# Editing a nanobody against a Halobacterium PadR regulator

The binder covers a surface of helices, strands and loops on a PadR family transcription regulator from Halobacterium, where greasy side chains lie among charged ones. Every structure and outcome here is a computed prediction, and nothing has been measured in an assay.

Target sequence: MSGETQSYPELPVSPRAVLPAFQMLSAPQRDTFVAVLQLVDDGTPPSGMRVVSRVERLGQPSSQQTIYRALSELQEYGYLRQFDGEGRAQQYVPTRNGVAAFWSAREMEARAVLS

Starting nanobody: EVQLVESGGGVVQPGGSLRLSCAASGSDFSDYDFAWYRQAPGKQRELVALITSVGLTISADSVKGRFTISRVNAKDTVYLQMNSLRPEDTALYYCYMGSDDIFSEEKYWGQGTLVTVSS

A model of the two together, with the target as the first chain:
Amino acid sequence: MSGETQSYPELPVSPRAVLPAFQMLSAPQRDTFVAVLQLVDDGTPPSGMRVVSRVERLGQPSSQQTIYRALSELQEYGYLRQFDGEGRAQQYVPTRNGVAAFWSAREMEARAVLS
Amino acid sequence: EVQLVESGGGVVQPGGSLRLSCAASGSDFSDYDFAWYRQAPGKQRELVALITSVGLTISADSVKGRFTISRVNAKDTVYLQMNSLRPEDTALYYCYMGSDDIFSEEKYWGQGTLVTVSS
């Protein structure tokens, strides 16, 4: 079987699903993800209403409806995951891939400025 | 094949401390989020604390400042340090392991370890 090698490599070993780049997200989506990160950094469970309040403190006016839509879209894209809290408001955590995409975007910005 | 084994529960006086452990086997530990949940008699199960695969943590308001979740990936173990325990912390405490991949439905629960806070 000489065609193996393809081989070999085989199906590519994808380390994770590919998300849209953070810079391709809409402004409400980016602000919403940052709000979740800030709440998690504070150790605070990111409920939807806490995310709404935190986005308001970031200075961008977004309706509650817009922010909940952004939360849903970020989940569909693989940036956020809901965690089980039966009987509670939905709560969100960033995924490993979402954190990586965010930091990759920040690293690219820093490199562009410092180069 | 995936197993979660909790330990460290027991009886303690108010103001005391306990450390719970959850040993995971049968999976690649570092790829998962972990949490502690608790269920008191007659109540709904509730989240106590969660730690993501990248080490970010959250805690329920009722335990923030008193309980700390941590993980040691080299030991495949998650911990819950519980300080300043109160009678209302009495519950069966469960370890939870879930994938942070939204396309995965992997969720695993331990059998629980009982914590009783009474004088």

Numbering runs sequentially along each chain, without an antibody scheme. Edits are always in the binder, and each variant is compared with its parent, the best design so far.

## 1. Gly98 to Gln

Gly98, in CDR3, only grazes target Arg81. Does changing it to Gln sacrifice predicted binding strength?

Result: No, predicted strength improves, and this variant becomes the parent. Gln98 packs against target Phe83 and hydrogen-bonds to the backbone of target Gln82, while binder Asp101 gains a backbone hydrogen bond to target Arg81. The side chain probably fills space that glycine leaves empty beside the strand.

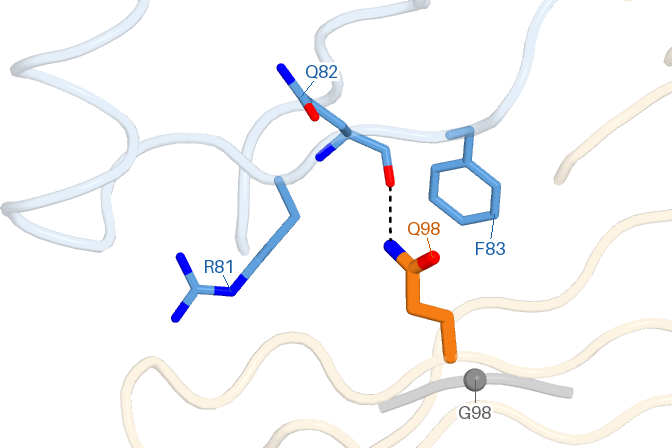
Gly98 to Gln beside target Arg81, Gln82 and Phe83, with the old side chain gray, the new one orange and target residues blue. In every panel, a dashed line is a polar contact in that particular model; some don't hold up in repeat predictions, and the text doesn't count them.

## 2. Ser53 to Pro, Asp101 to Glu

Ser53, in CDR2, brushes target Arg96. Asp101, in CDR3, forms a salt bridge with target Arg16 besides its bond to target Arg81. Are these edits predicted to be a help, a hindrance or neither?

Result: A hindrance, so the parent stays. Pro53 rests against target Arg96, and Glu101 moves its salt bridge from target Arg16 to Arg96. The changed pairing or proline's rigidity could be responsible.

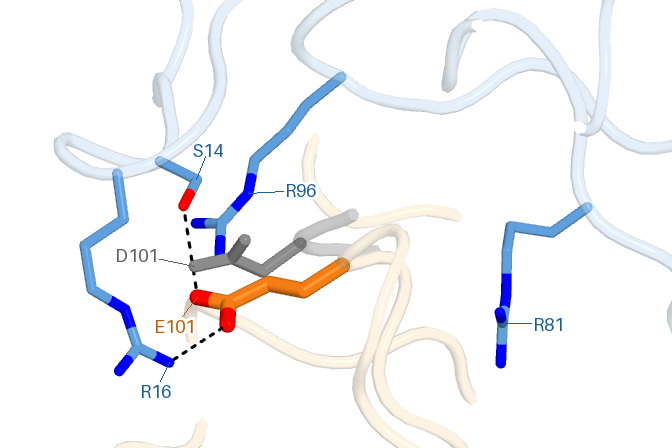
Asp101 to Glu with target Ser14, Arg16, Arg81 and Arg96.

## 3. Val54 to Leu

Val54, in CDR2, packs against target Arg96. With Leu here, is the binder expected to attach better?

Result: No, about as before, and the edit is dropped. Leu54 also reaches target Val99, but binder Ser30 loses its backbone hydrogen bond to target Arg96. The gain and loss may cancel.

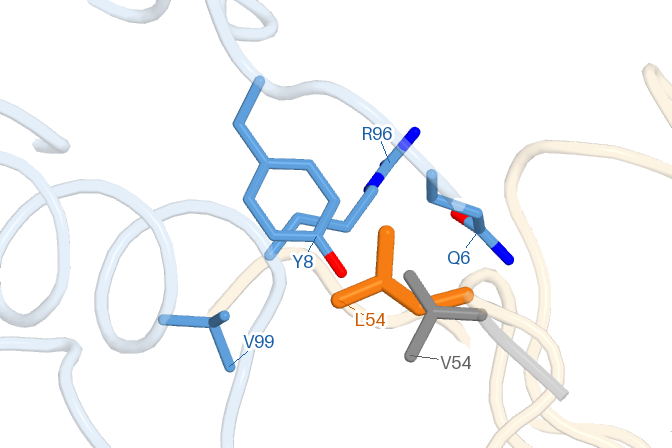
Val54 to Leu with target Gln6, Tyr8, Arg96 and Val99.

## 4. Ser53 to Arg, Ile102 to Arg

Ser53 lightly touches target Arg96, and Ile102, in CDR3, lies against target Gly78. Do two arginines weaken or strengthen predicted binding?

Result: They weaken it greatly and are discarded. The binder cannot be placed reliably, so there are no new contacts to read. Repulsion from target Arg81 and Arg96 is plausible, though neither edit is isolated.

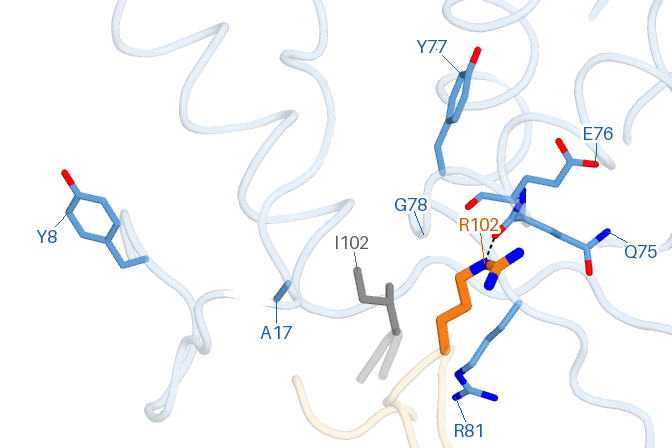
Ile102 to Arg with target Tyr8, Ala17, Gln75, Glu76, Tyr77, Gly78 and Arg81.

## 5. Ser99 to Pro, Glu105 to Asp

In CDR3, Ser99 skims target Arg81, and Glu105 has no stable contact. How is modelled binding affected by these edits?

Result: It isn't, really, and the parent remains. Pro99 makes a backbone hydrogen bond to target Arg81, which Asp105 only grazes, while binder Lys64 loses its bond to target Thr44. Neither edited side chain seems to bear much load.

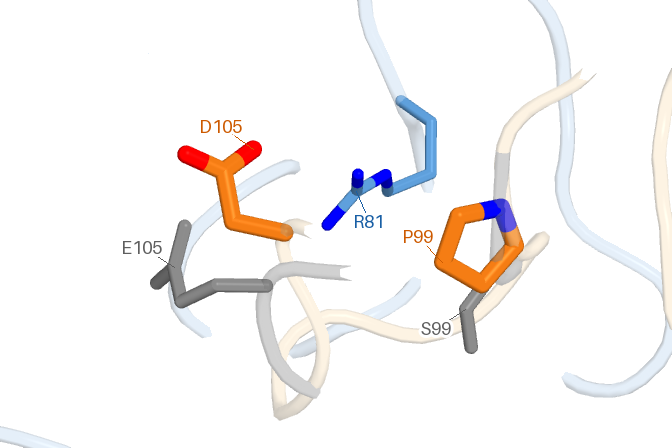
Ser99 to Pro and Glu105 to Asp with target Arg81.

## 6. Ser53 to Glu, Asp100 to Gln

Ser53 sits at the edge of target Arg96. Asp100, in CDR3, packs against target Thr95 and Arg96, and holds the latter by both a salt bridge and a hydrogen bond to its backbone. Could these edits weaken the interaction?

Result: Yes, they are predicted to weaken it and are rejected. Gln100 bonds to the backbone of target Pro94 and Arg96. Glu53 gains a salt bridge with target Arg96, but binder positions 31 and 100 lose theirs. The new arrangement may suit that arginine less well.

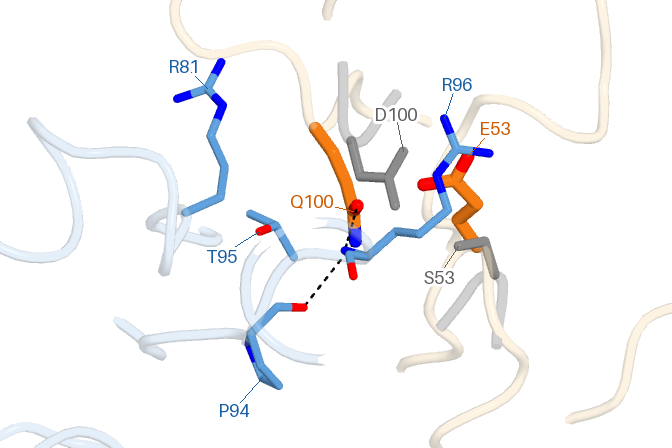
Asp100 to Gln and Ser53 to Glu with target Arg81, Pro94, Thr95 and Arg96.

## 7. Ser59 to Arg, Ser99 to Met

Ser59, in CDR2, shares a backbone-to-backbone hydrogen bond with target Gly43, while Ser99 brushes target Arg81. Do these larger residues sacrifice predicted strength?

Result: No, it is preserved, and the parent stands. The contacts are unchanged, probably because a main-chain bond needs no particular side chain and Met99 finds little to grip.

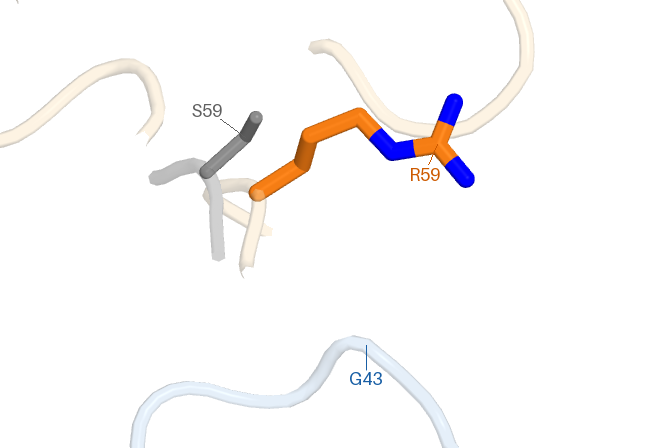
Ser59 to Arg with target Gly43.

## 8. Ile58 to Thr, Ile102 to Thr

Ile58, in CDR2, covers target Val40 and the loop from Gly43 to Pro46. Ile102 rests on target Gly78. What is the computed verdict on two threonines: help, hindrance or neither?

Result: A help, and both pass into the new parent. Thr58 gives up only target Pro46. Thr102 packs against target Arg81 and hydrogen-bonds to the backbone of target Leu80, while binder Thr52 meets target Val93. Threonine's hydroxyl may suit the exposed strand backbone, but either edit could drive the gain.

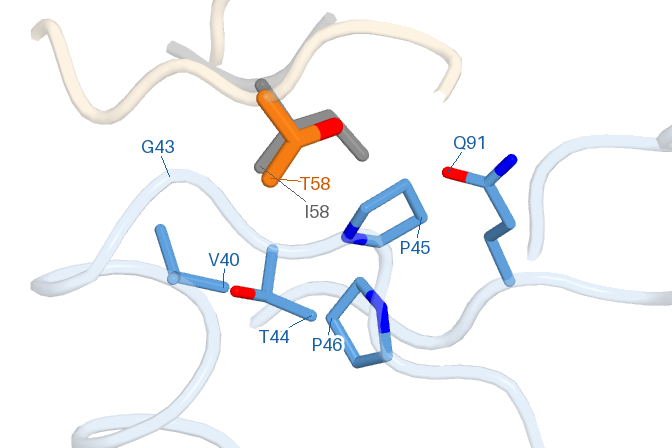
Ile58 to Thr with target Val40, Gly43, Thr44, Pro45, Pro46 and Gln91.

## 9. Leu50 to Val, Leu56 to Glu

In CDR2, Leu50 packs against target Phe83 and Val93, and Leu56 against target Val40 and Pro94. After these edits, should the binder attach better?

Result: No, predicted attachment is about as before, so neither is kept. Val50 trades target Val93 for Gln91, and Glu56 retains only target Val40. A new hydrogen bond from binder Thr58 to target Gln91 may offset the lost packing.

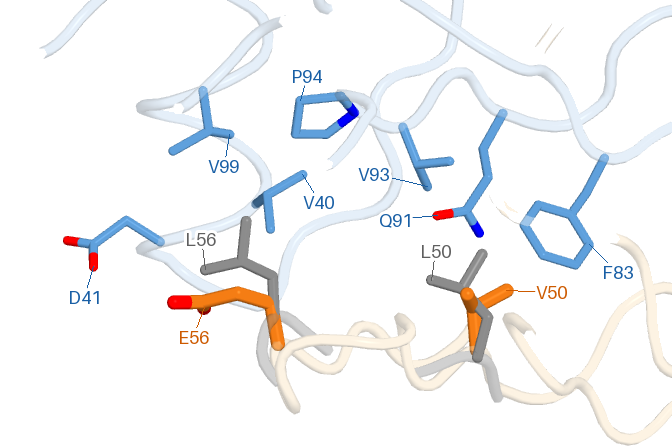
Leu50 to Val and Leu56 to Glu with target Val40, Asp41, Phe83, Gln91, Val93, Pro94 and Val99.

## 10. Ser30 to Leu, Val54 to Pro

Ser30, in CDR1, bonds through its backbone to target Arg96, against which Val54 packs. Do these edits weaken or strengthen modelled binding?

Result: They weaken it, and the parent is retained. Leu30 keeps the bond, but Pro54 hardly reaches the arginine. Lost packing or a distorted CDR2 is a reasonable suspect, although Leu30 may contribute.

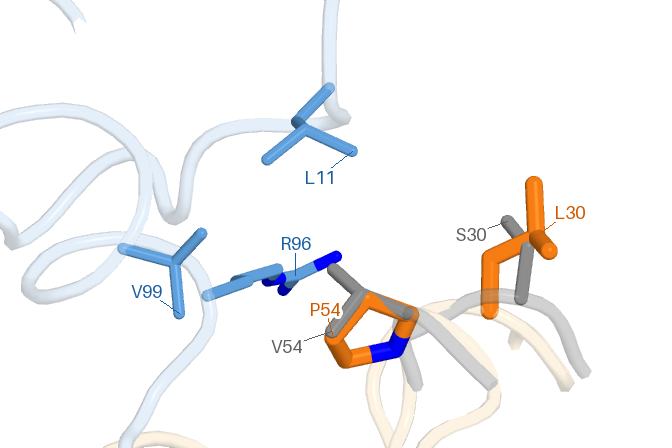
Val54 to Pro and Ser30 to Leu with target Leu11, Arg96 and Val99.

## 11. Ala35 to Gly, Thr57 to Ser

Ala35, in CDR1, packs against target Phe83. Thr57, in CDR2, skims target Val40 and Gly43. How is predicted binding affected by trimming both?

Result: Positively, and this variant becomes the parent. Ser57 makes the same faint contacts, and Gly35 scarcely touches the ring. Binder Tyr37 and Leu47 now pack against target Phe83, and Tyr37 shifts its hydrogen bond from the backbone of target Asp84 to Gly85. Removing alanine's methyl may let the ring settle against the framework, though that edit is not tested alone.

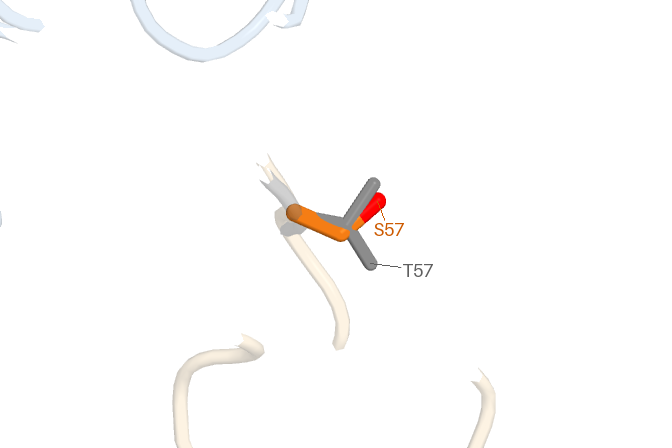
Thr57 to Ser, with no target residue near enough to draw.

## 12. Ser53 to Val, Val54 to Leu

Ser53 grazes target Arg96, and Val54 leans on it. Could enlarging both weaken the interaction?

Result: Unlikely; it is predicted to stay similar, and the parent is unchanged. Both new residues pack against target Arg96, and Leu54 adds target Val99. Binder Ser30 again loses its backbone bond, perhaps offsetting the extra packing.

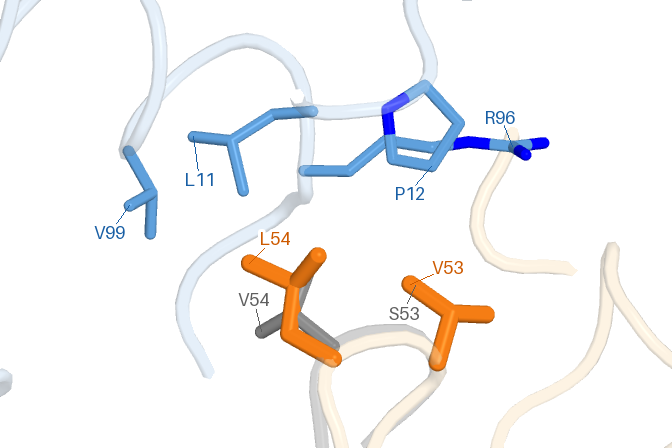
Val54 to Leu and Ser53 to Val with target Leu11, Pro12, Arg96 and Val99.

## 13. Ser53 to Val, Tyr96 to Phe

Ser53 has only slight contact with target Arg96. The binder's own Tyr96, at the base of CDR3, packs against target Phe83 and Gly85. Do these edits sacrifice computed strength?

Result: No, it is preserved, but neither edit is adopted. Val53 meets target Arg96, and Phe96 packs against target Phe83 and Asp84. The tyrosine's hydroxyl appears dispensable.

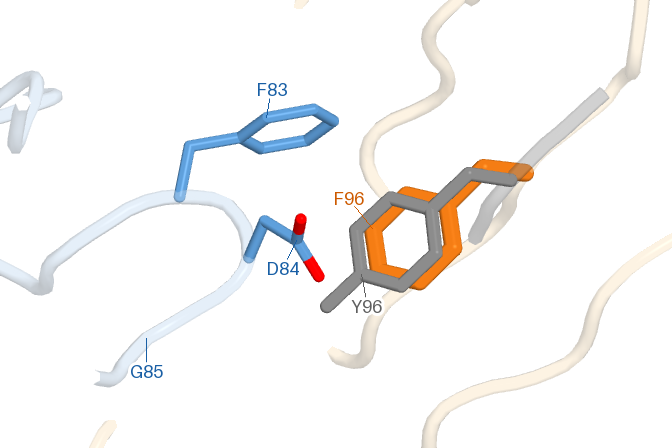
Tyr96 to Phe with target Phe83, Asp84 and Gly85.

## 14. Tyr96 to Arg

Binder Tyr96 lays its ring against target Phe83 and Gly85. Is Arg here predicted to help, hinder or do neither?

Result: It hinders, so tyrosine stays. The arginine still touches target Phe83 and gains a salt bridge with target Asp84, but it and binder Tyr37 and Trp109 all lose contact with target Gly85. Since Phe is tolerated, an aromatic ring probably fits here better than a flexible, charged chain.

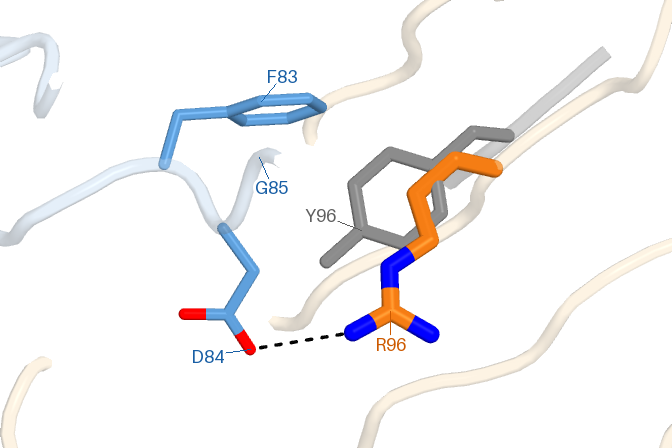
Tyr96 to Arg with target Phe83, Asp84 and Gly85.

## 15. Ser30 to Asp, Asp100 to Thr

Ser30 bonds through its backbone to target Arg96. In this parent, Asp100 packs against target Thr95 and bonds to the backbone of target Arg96. Is the edited binder expected to attach better?

Result: No, about as before, and the parent continues. Asp30 only brushes the arginine, while Thr100 keeps the bond to its backbone. That bond may matter more than a charge at binder position 100.

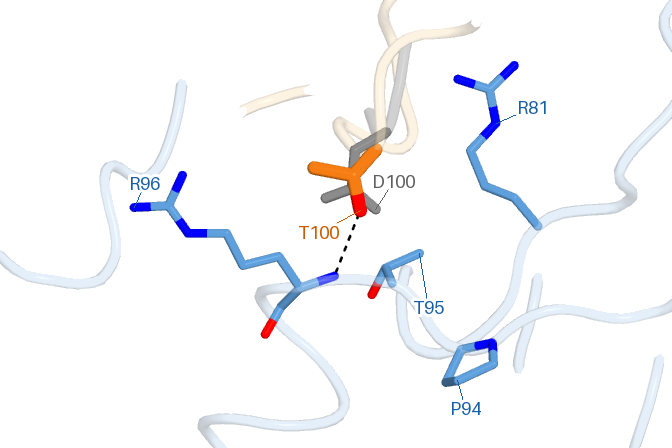
Asp100 to Thr with target Arg81, Pro94, Thr95 and Arg96.

## 16. Glu105 to Asp

Glu105 makes no lasting contact with the target. Does shortening it weaken or strengthen predicted binding?

Result: Neither; it holds steady, and the edit is left out. Asp105 also has no stable partner, which likely explains the indifference, although binder Thr102 loses its packing against target Gln75.

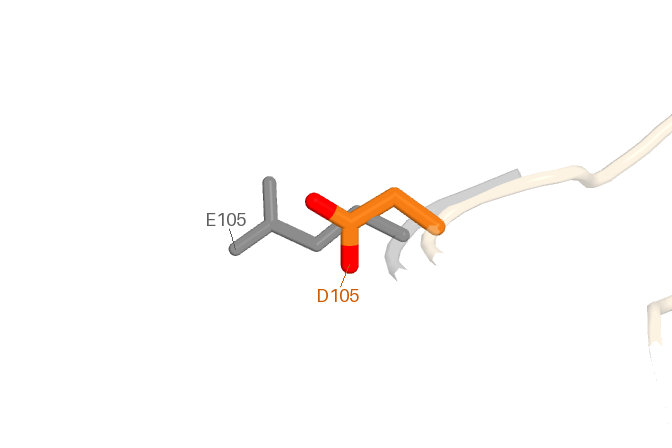
Glu105 to Asp, with no target residue within drawing range.

## 17. Val54 to Met, Asp100 to Leu

Val54 packs against target Arg96, while Asp100 touches target Thr95 and bonds to the backbone of target Arg96. How is modelled binding affected by these edits?

Result: Very negatively, and the parent stays. Met54 spreads over target Pro94, Arg96 and Val99. Leu100 abandons its old contacts for target Arg81, and binder Thr102 loses its hydrogen bonds to target Leu80 and Arg81. Leucine's side chain cannot hydrogen-bond, so CDR3 may lose an anchor, though Met54 could share the blame.

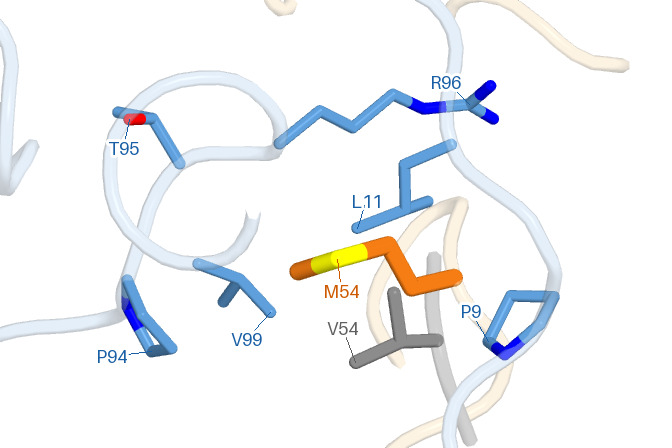
Val54 to Met with target Pro9, Leu11, Pro94, Thr95, Arg96 and Val99.

## What this target wants

The best design is variant 11, which carries Ala35 to Gly, Thr57 to Ser, Ile58 to Thr, Gly98 to Gln and Ile102 to Thr. It is predicted to bind far better than the start, with a confidently modelled interface.

Final nanobody: EVQLVESGGGVVQPGGSLRLSCAASGSDFSDYDFGWYRQAPGKQRELVALITSVGLSTSADSVKGRFTISRVNAKDTVYLQMNSLRPEDTALYYCYMQSDDTFSEEKYWGQGTLVTVSS

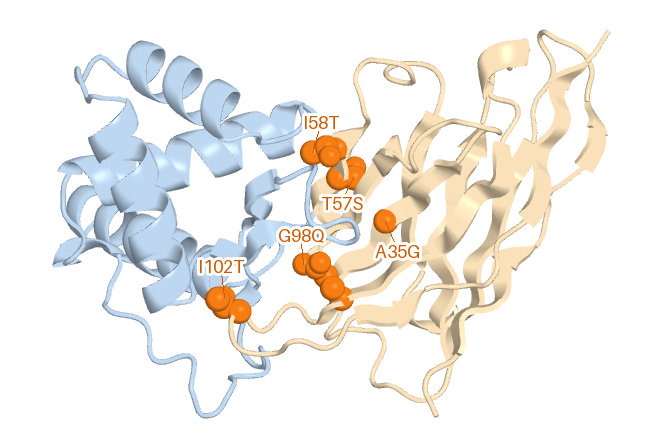
The final complex, with the target pale blue, the binder pale orange and side chains that differ from the start as orange spheres.

The predictions favor surrounding target Phe83 with binder Tyr37, Leu47, Leu50, Gln98 and an aromatic ring at 96, possibly helped by leaving room at 35. They also favor polar CDR3 side chains that reach the target's backbone: Gln at 98, Asp or Thr at 100, and Thr at 102.

Near target Arg96, they favor Val or Leu at binder position 54, with binder Asp31 supplying a salt bridge. Binder Thr58 and the backbone of Ser59 hold the loop around target Gly43. Binder Arg45, Asp61 and Lys107 pair with target Glu86, Arg50 and Asp84, respectively, though their importance is untested. Binder positions 59, 99 and 105 appear tolerant.

The predictions disfavor Arg at binder position 96 and, on evidence from paired edits only, Arg at 53 and 102, Pro at 53 or 54, Gln or Leu at 100, and Glu at 101. Above all, they caution against gaining a salt bridge or greasy contact at the expense of ring packing or CDR3's bonds to the target backbone.